# Mutating a helical minibinder against a PIN domain nuclease

The surface this binder covers is made of helices and neighbouring loops, with aromatic and aliphatic side chains lying among charged ones. It belongs to a PIN domain nuclease from Spirosomataceae, a component of a toxin-antitoxin system. The 94-residue minibinder meets it with its second and third helices.

Target sequence: MAYLLDTHVVLWALDEENRLSEKSKSIISDPNSPCSVSIISFFEIAIKKKIGKLELSKSISEYIQELERIGITILPISDTALNCYEIIPYISGHGDPFDRLILATAMSESLVVISADEKFEKYKDIVKILW

Starting binder: SPSTPEELLRAADFLARTSDRIQAALDRIIARGNANNPNVRFLEMLLKLHGIFLRDFRRRVRRGDPSDFDSELRMLREVSAFIGAALEELIRQQ

A model of the two together, with the target as the first chain:
Amino acid sequence: MAYLLDTHVVLWALDEENRLSEKSKSIISDPNSPCSVSIISFFEIAIKKKIGKLELSKSISEYIQELERIGITILPISDTALNCYEIIPYISGHGDPFDRLILATAMSESLVVISADEKFEKYKDIVKILW
Amino acid sequence: SPSTPEELLRAADFLARTSDRIQAALDRIIARGNANNPNVRFLEMLLKLHGIFLRDFRRRVRRGDPSDFDSELRMLREVSAFIGAALEELIRQQ
């Protein structure tokens, strides 16, 4: 079973572990549970910090170094993920394009998404979501 | 006050034209034999992603979806600016 962490879960795992569910802590700390984060999460972080929608305690390079230290793989954006992005149904009037790309990556790579975001529950028929 | 749909679509059109100019400049760099440069390949991927975001944004604006489109537009502008800055760096290196 392989996992994809959404953007907030990555930040919580590194900065605010107490905000993780017990299930997500168990998965992230288990060396037998491969965990990944998309490179798009770091673009999301950079953009949202610039527009005042996200605060960081560390530089992006420090976050990347910590992810490497704990064995979380950073995934590139693939053409397959972009194709999946185009076919994911649009549900509700709210669509964060980064969240949709995270879902597309999970779909294309057969990954289980770890996320507390209630919006992802709407996609549980096409991507497995855990919290 | 929130932007009108017409203002949102005009802004999206501007970003799309900016992306077209960036792609044209990138194509010239590629024609000079730099097609396999990892930074060139990554920039092409970001342009493709930005185009997908803009197409989706326009569709939802035209459809009248309830969304914070002004916040989404600010994000799309910053993605465009990031791509533009990355292109300028590639040009300086050639």

All structures and mutation effects described here come from computational prediction, not from measurement. Each variant is built on the incumbent, the best design so far, and compared with it.

## R63Y

Binder Arg63, in helix 2, only grazes target Tyr90. Replacing it with tyrosine is expected to leave affinity about the same. The new ring finds no steady partner, and binder Arg60 loses its hydrogen bond to target Tyr90, which suggests that this bond contributes little. The starting design remains the incumbent.

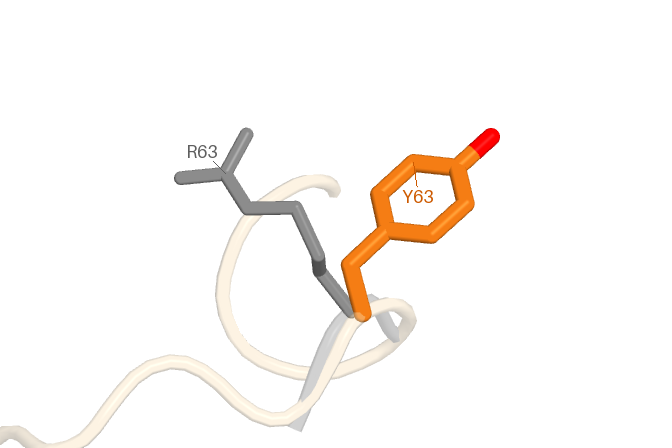
R63Y, with the old side chain gray and the new one orange; target residues, blue in close-ups, are too distant to appear here. In every panel, a dashed line is a polar contact in that particular model; a bond that most other predictions lack is treated as absent in the text.

## E72H

In helix 3, binder Glu72 brushes target Gly95 and becomes histidine. Predicted affinity hardly moves, and the mutation is dropped. The histidine rests against target Tyr90 and Gly95 and hydrogen-bonds to the glycine's backbone. Contacts lost at binder Met45, Leu49 and Arg60 may offset that gain.

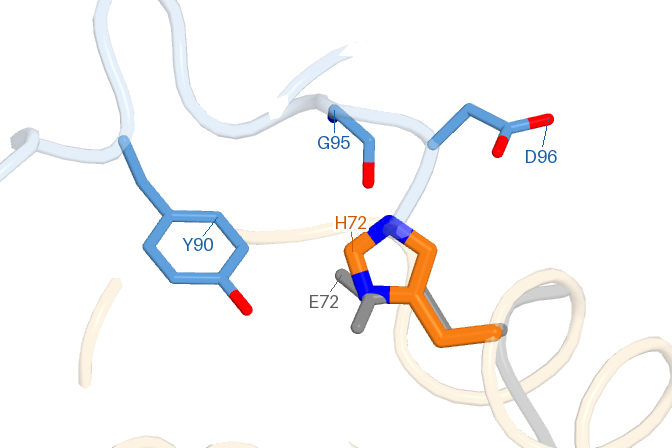
E72H beside target Tyr90, Gly95 and Asp96.

## M45I/R55Y

Binder Met45, which lies against target Ile77, becomes isoleucine, while binder Arg55, salt-bridged to target Glu86, becomes tyrosine. The pair is expected to reduce affinity and is discarded. The variant cannot be placed reliably on the target. Removing the charge pair or introducing a stiffer, branched side chain could be responsible.

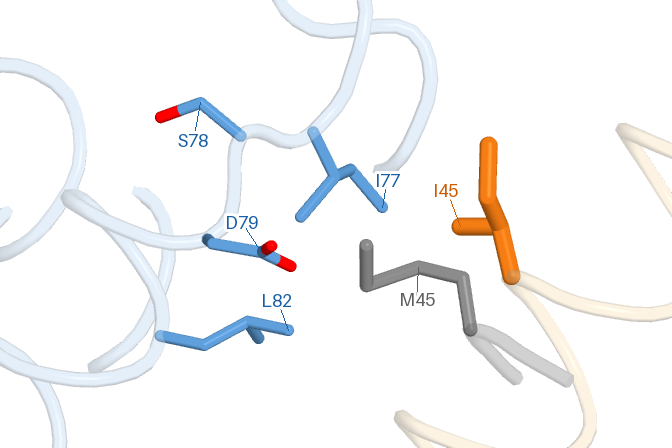
M45I with target Ile77, Ser78, Asp79 and Leu82.

## K48R/E78Q

Arginine replaces binder Lys48, which pairs with target Asp79 and touches target Leu82, and glutamine replaces binder Glu78, which leans on target Ile51. No appreciable change in affinity is expected, so the incumbent stands. Arginine preserves the salt bridge and glutamine the packing, so these conservative mutations probably do much the same jobs.

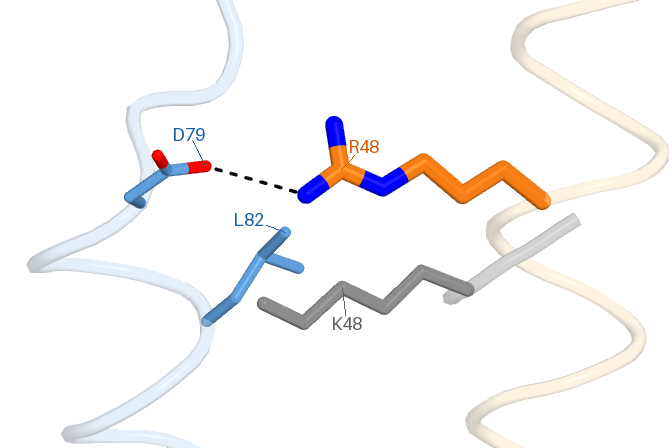
K48R near target Asp79 and Leu82.

## F42Q/S67L

Binder Phe42, in helix 2 against target Phe43, becomes glutamine. Binder Ser67, a loop residue skimming target Gly93, becomes leucine. Affinity is expected to stay level, and neither mutation is kept.

Glutamine makes no steady contact, whereas leucine reaches target Gly93 and His94, and nearby hydrogen bonds rearrange. A loss and a gain may cancel, or both may be small.

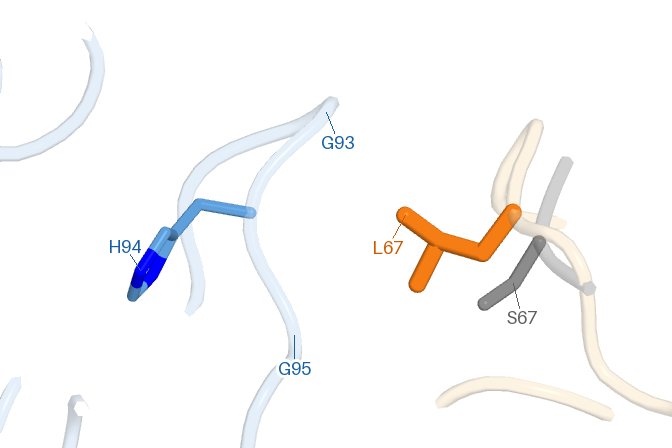
S67L alongside target Gly93, His94 and Gly95.

## R63K/E72K

Lysines replace binder Arg63 and Glu72, which lightly touch target Tyr90 and Gly95, respectively. This variant is expected to reduce affinity and is set aside. Neither lysine holds a target contact, and elsewhere the binder gains interactions while losing the Arg60 hydrogen bond. The contacts do not readily explain the decline.

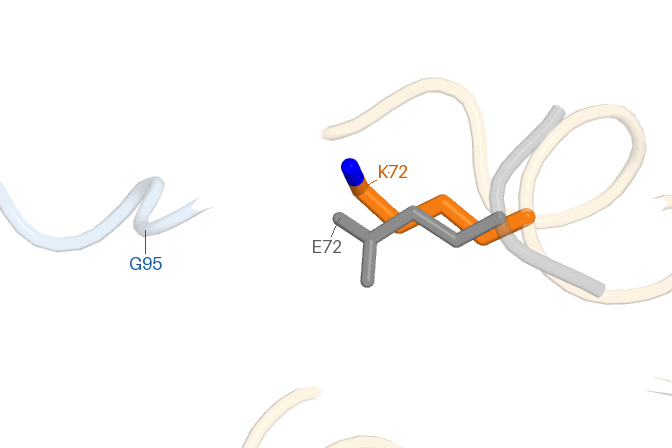
E72K near target Gly95.

## F42A/I52V

Two helix 2 side chains shrink: Phe42, against target Phe43, becomes alanine, and Ile52, against target Leu82 and Tyr85, becomes valine. Together they are expected to enhance affinity greatly, and this variant becomes the incumbent.

Both smaller residues keep their partners. Binder Phe53 now also reaches target Leu101, and binder Ser67 takes over from Arg60 in hydrogen-bonding to target Tyr90. Less bulk may let the helix settle more snugly, although neither mutation can be credited alone.

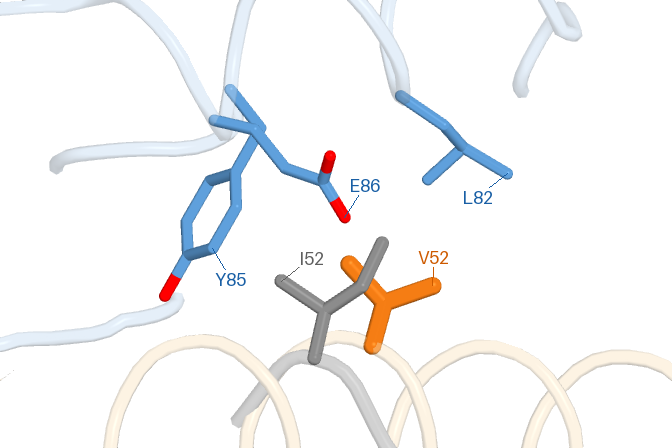
I52V with target Leu82, Tyr85 and Glu86.

## V52G/F82R

Glycine replaces binder Val52, which sits on target Leu82 and Tyr85. Arginine replaces binder Phe82 of helix 3, which in the incumbent lies across target Ala46, Ile47 and Lys50. A large reduction in affinity is expected, and the pair is rejected. No dependable binding arrangement emerges. Each mutation removes a hydrophobic contact residue, so either could be to blame.

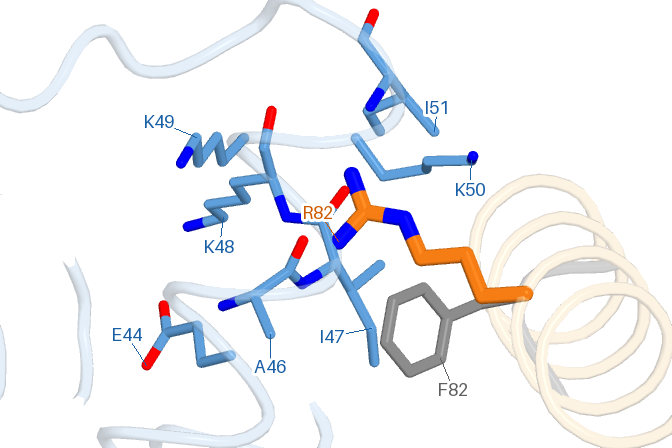
F82R overlaid on the incumbent's pose, with nearby target residues including Ala46, Ile47 and Lys50.

## V52G

Here binder Val52 alone becomes glycine, giving up the side chain that meets target Leu82 and Tyr85. This is expected to reduce affinity sharply, so valine stays. Again the binder has no convincing placement. Glycine probably leaves a cavity and makes the helix less stable. Because it suffices to cause a large loss, the preceding pair says little about the arginine.

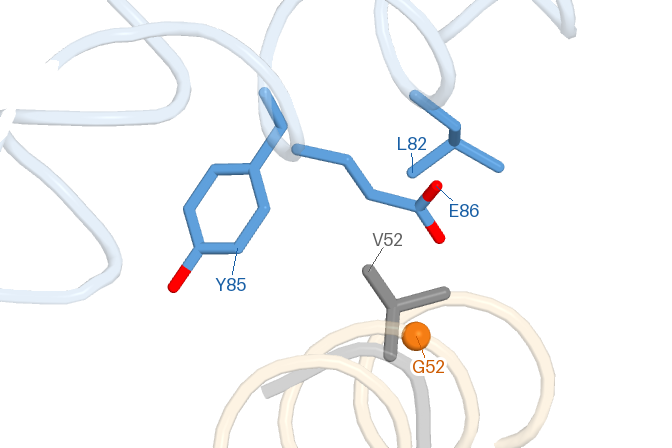
V52G beside target Leu82, Tyr85 and Glu86.

## F53Y/E72V

Binder Phe53, nestled among target Tyr85, Pro97 and Leu101, becomes tyrosine, and binder Glu72, just reaching target Gly95, becomes valine. The combination is expected to reduce affinity greatly and is not adopted. The modelled complex is too uncertain to read contacts from. An added hydroxyl may fit poorly in this hydrophobic pocket, but valine, a weak helix former, could also contribute.

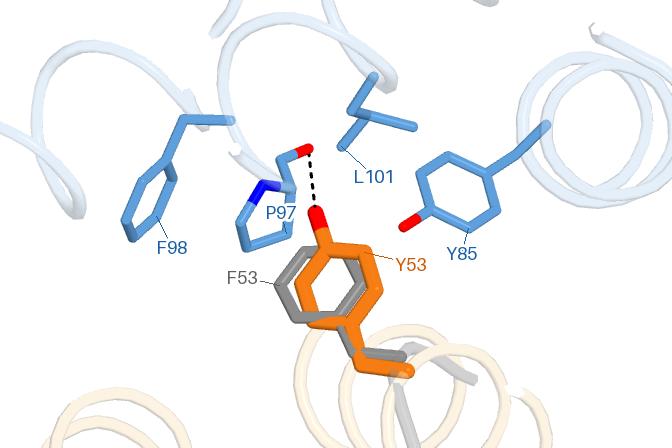
F53Y among target Tyr85, Pro97, Phe98 and Leu101.

## F53L/R55W

Leucine now replaces binder Phe53 in the same pocket, while tryptophan replaces binder Arg55, the partner of target Glu86. Predicted affinity falls steeply, leaving the incumbent in place.

Leucine retains target Pro97 and Leu101 but misses Tyr85, and tryptophan touches Glu86 without pairing with its charge. The binder shifts, and its Ser67 lets go of target Tyr90. An underfilled pocket and a lost salt bridge plausibly outweigh the polar contacts gained elsewhere.

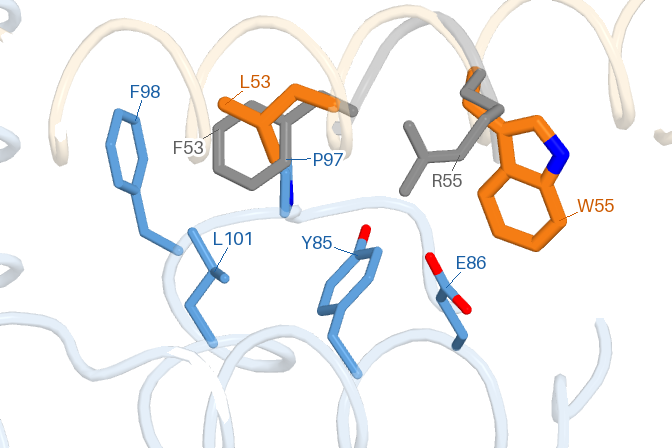
F53L/R55W with target Tyr85, Glu86, Pro97, Phe98 and Leu101.

## D56A/F82K

Binder Asp56, which touches target Tyr85 and forms a salt bridge with target Arg100, becomes alanine. Binder Phe82, over target Ala46, Ile47 and Lys50, becomes lysine. These mutations are expected to reduce affinity markedly and are discarded.

The binder moves, bringing the alanine to target Tyr90 and the lysine to target Phe43, while binder Met45, Val52 and Phe53 each lose a hydrophobic contact. The missing salt bridge, a charge on a nonpolar surface, or both may account for this.

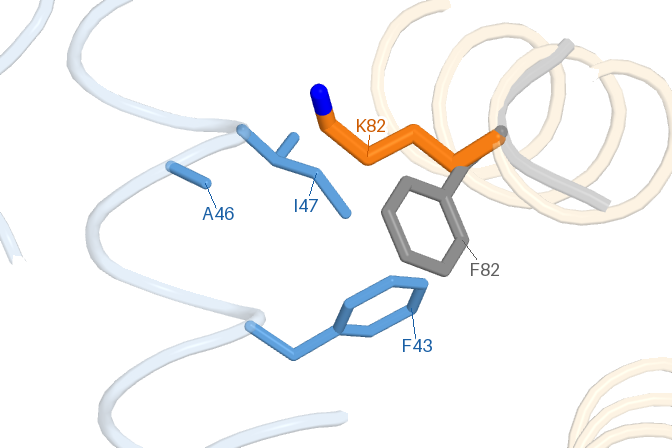
F82K near target Phe43, Ala46 and Ile47.

## L46V/F82L

Valine replaces binder Leu46, which meets target Phe43, and leucine replaces binder Phe82 on the target's Ala46, Ile47 and Lys50 patch. Much lower affinity is expected, and the incumbent is retained.

Valine still touches target Phe43, but leucine covers only Ile47. Binder Met45, Val52 and Phe53 again lose contacts. Hydrophobic character alone seems insufficient, with size or shape mattering at one or both positions.

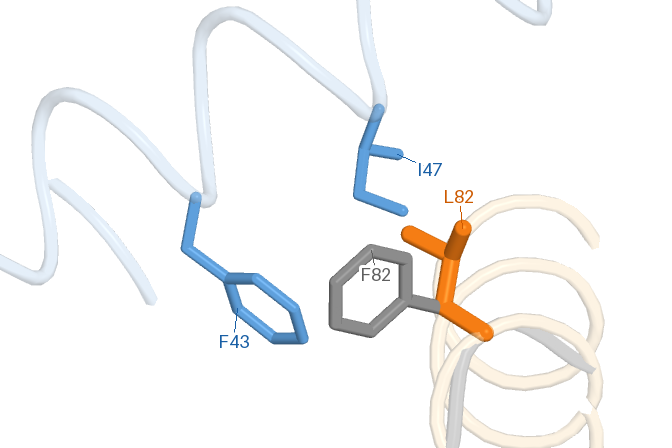
F82L beside target Phe43 and Ile47.

## R74E/V79T

In helix 3, binder Arg74, which has no steady target partner, becomes glutamate, and binder Val79, against target Ile47 and Phe98, becomes threonine. The pair is expected to enhance affinity, and both mutations join the incumbent.

Glutamate likewise makes no lasting contact. Threonine, shaped much like valine, keeps target Ile47, while target Phe98 trades binder Met75 and position 79 for binder Phe53. This repacking may help, as might the altered charge, but the two effects cannot be separated.

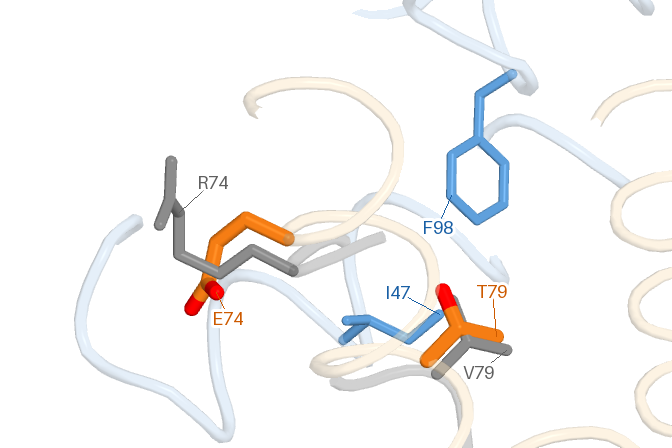
R74E/V79T with target Ile47 and Phe98.

## F82N

Binder Phe82, spanning target Ala46, Ile47 and Lys50, becomes asparagine. This single mutation is expected to reduce affinity severely, so phenylalanine stays.

Asparagine scarcely reaches target Ile47. Binder Ala42 and Met45 lose target Phe43, and binder Phe53 loses target Leu101, although binder Glu78 gains a salt bridge to target Lys50. The ring appears to steady both helices, which fits the losses in every variant that replaces it.

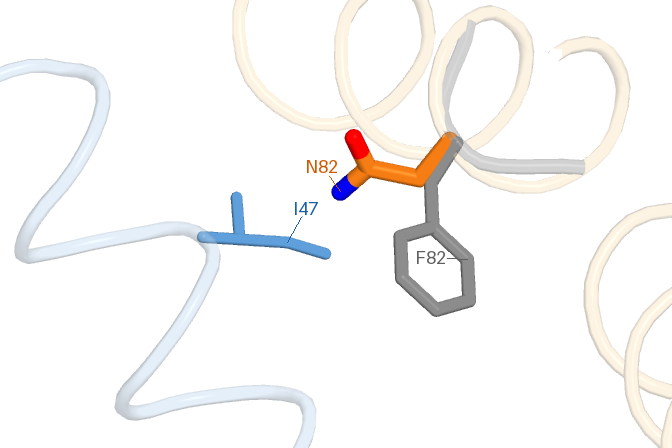
F82N near target Ile47.

## L49V

Binder Leu49, in helix 2, contacts target Phe43, Ile77 and Leu101 and is shortened to valine. The mutation is expected to enhance affinity and is carried forward. Of those partners, valine keeps only Ile77, so added contacts cannot explain the gain. Relief of crowding between the proteins is one possibility.

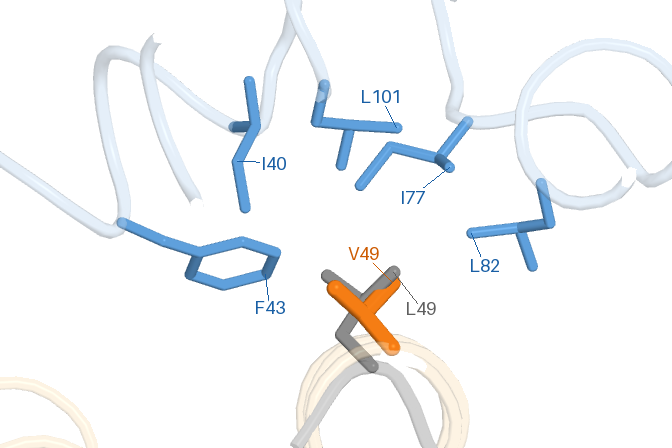
L49V among target Ile40, Phe43, Ile77, Leu82 and Leu101.

## The resulting design and what the target wants

The best design overall is F42A/L49V/I52V/R74E/V79T, with predicted affinity far above that of the start and a confidently modelled interface.

Final binder: SPSTPEELLRAADFLARTSDRIQAALDRIIARGNANNPNVRALEMLLKVHGVFLRDFRRRVRRGDPSDFDSELEMLRETSAFIGAALEELIRQQ

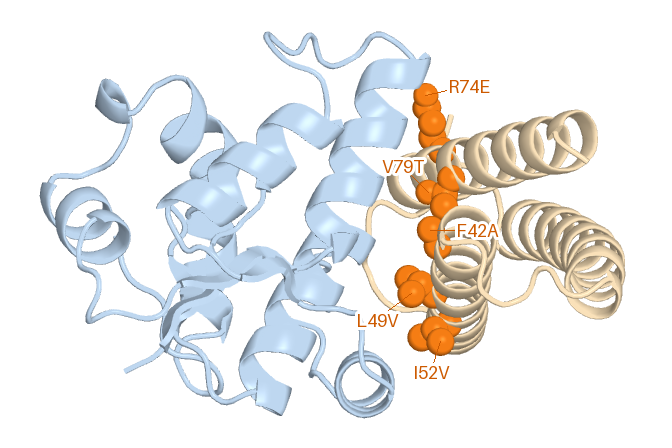
The whole final complex, with the target pale blue, the binder pale orange and the mutated side chains as orange spheres.

The predictions favor phenylalanine at two binder positions. Phe82, the better supported, covers target Ala46, Ile47 and Lys50. Phe53, only ever mutated alongside another residue, sits among target Tyr85, Pro97, Phe98 and Leu101.

Along helix 2, they favor compact nonpolar side chains: Ala42 on target Phe43, Val49 on target Ile77, and Val52 on target Leu82 and Tyr85, with binder Met45 and Leu46 completing the face. In helix 3, Thr79 against target Ile47 is favored in combination with Glu74.

Complementary charges surround this core. Binder Lys48 pairs with target Asp79, binder Arg55 and Arg59 with target Glu86, and binder Glu78 with target Lys53, although no variant isolates their value.

The predictions argue most directly against glycine at binder position 52 and a small polar residue at 82. With less certainty, they also disfavor charged or aliphatic residues at 82, tyrosine or leucine at 53, and aromatic residues in place of Arg55.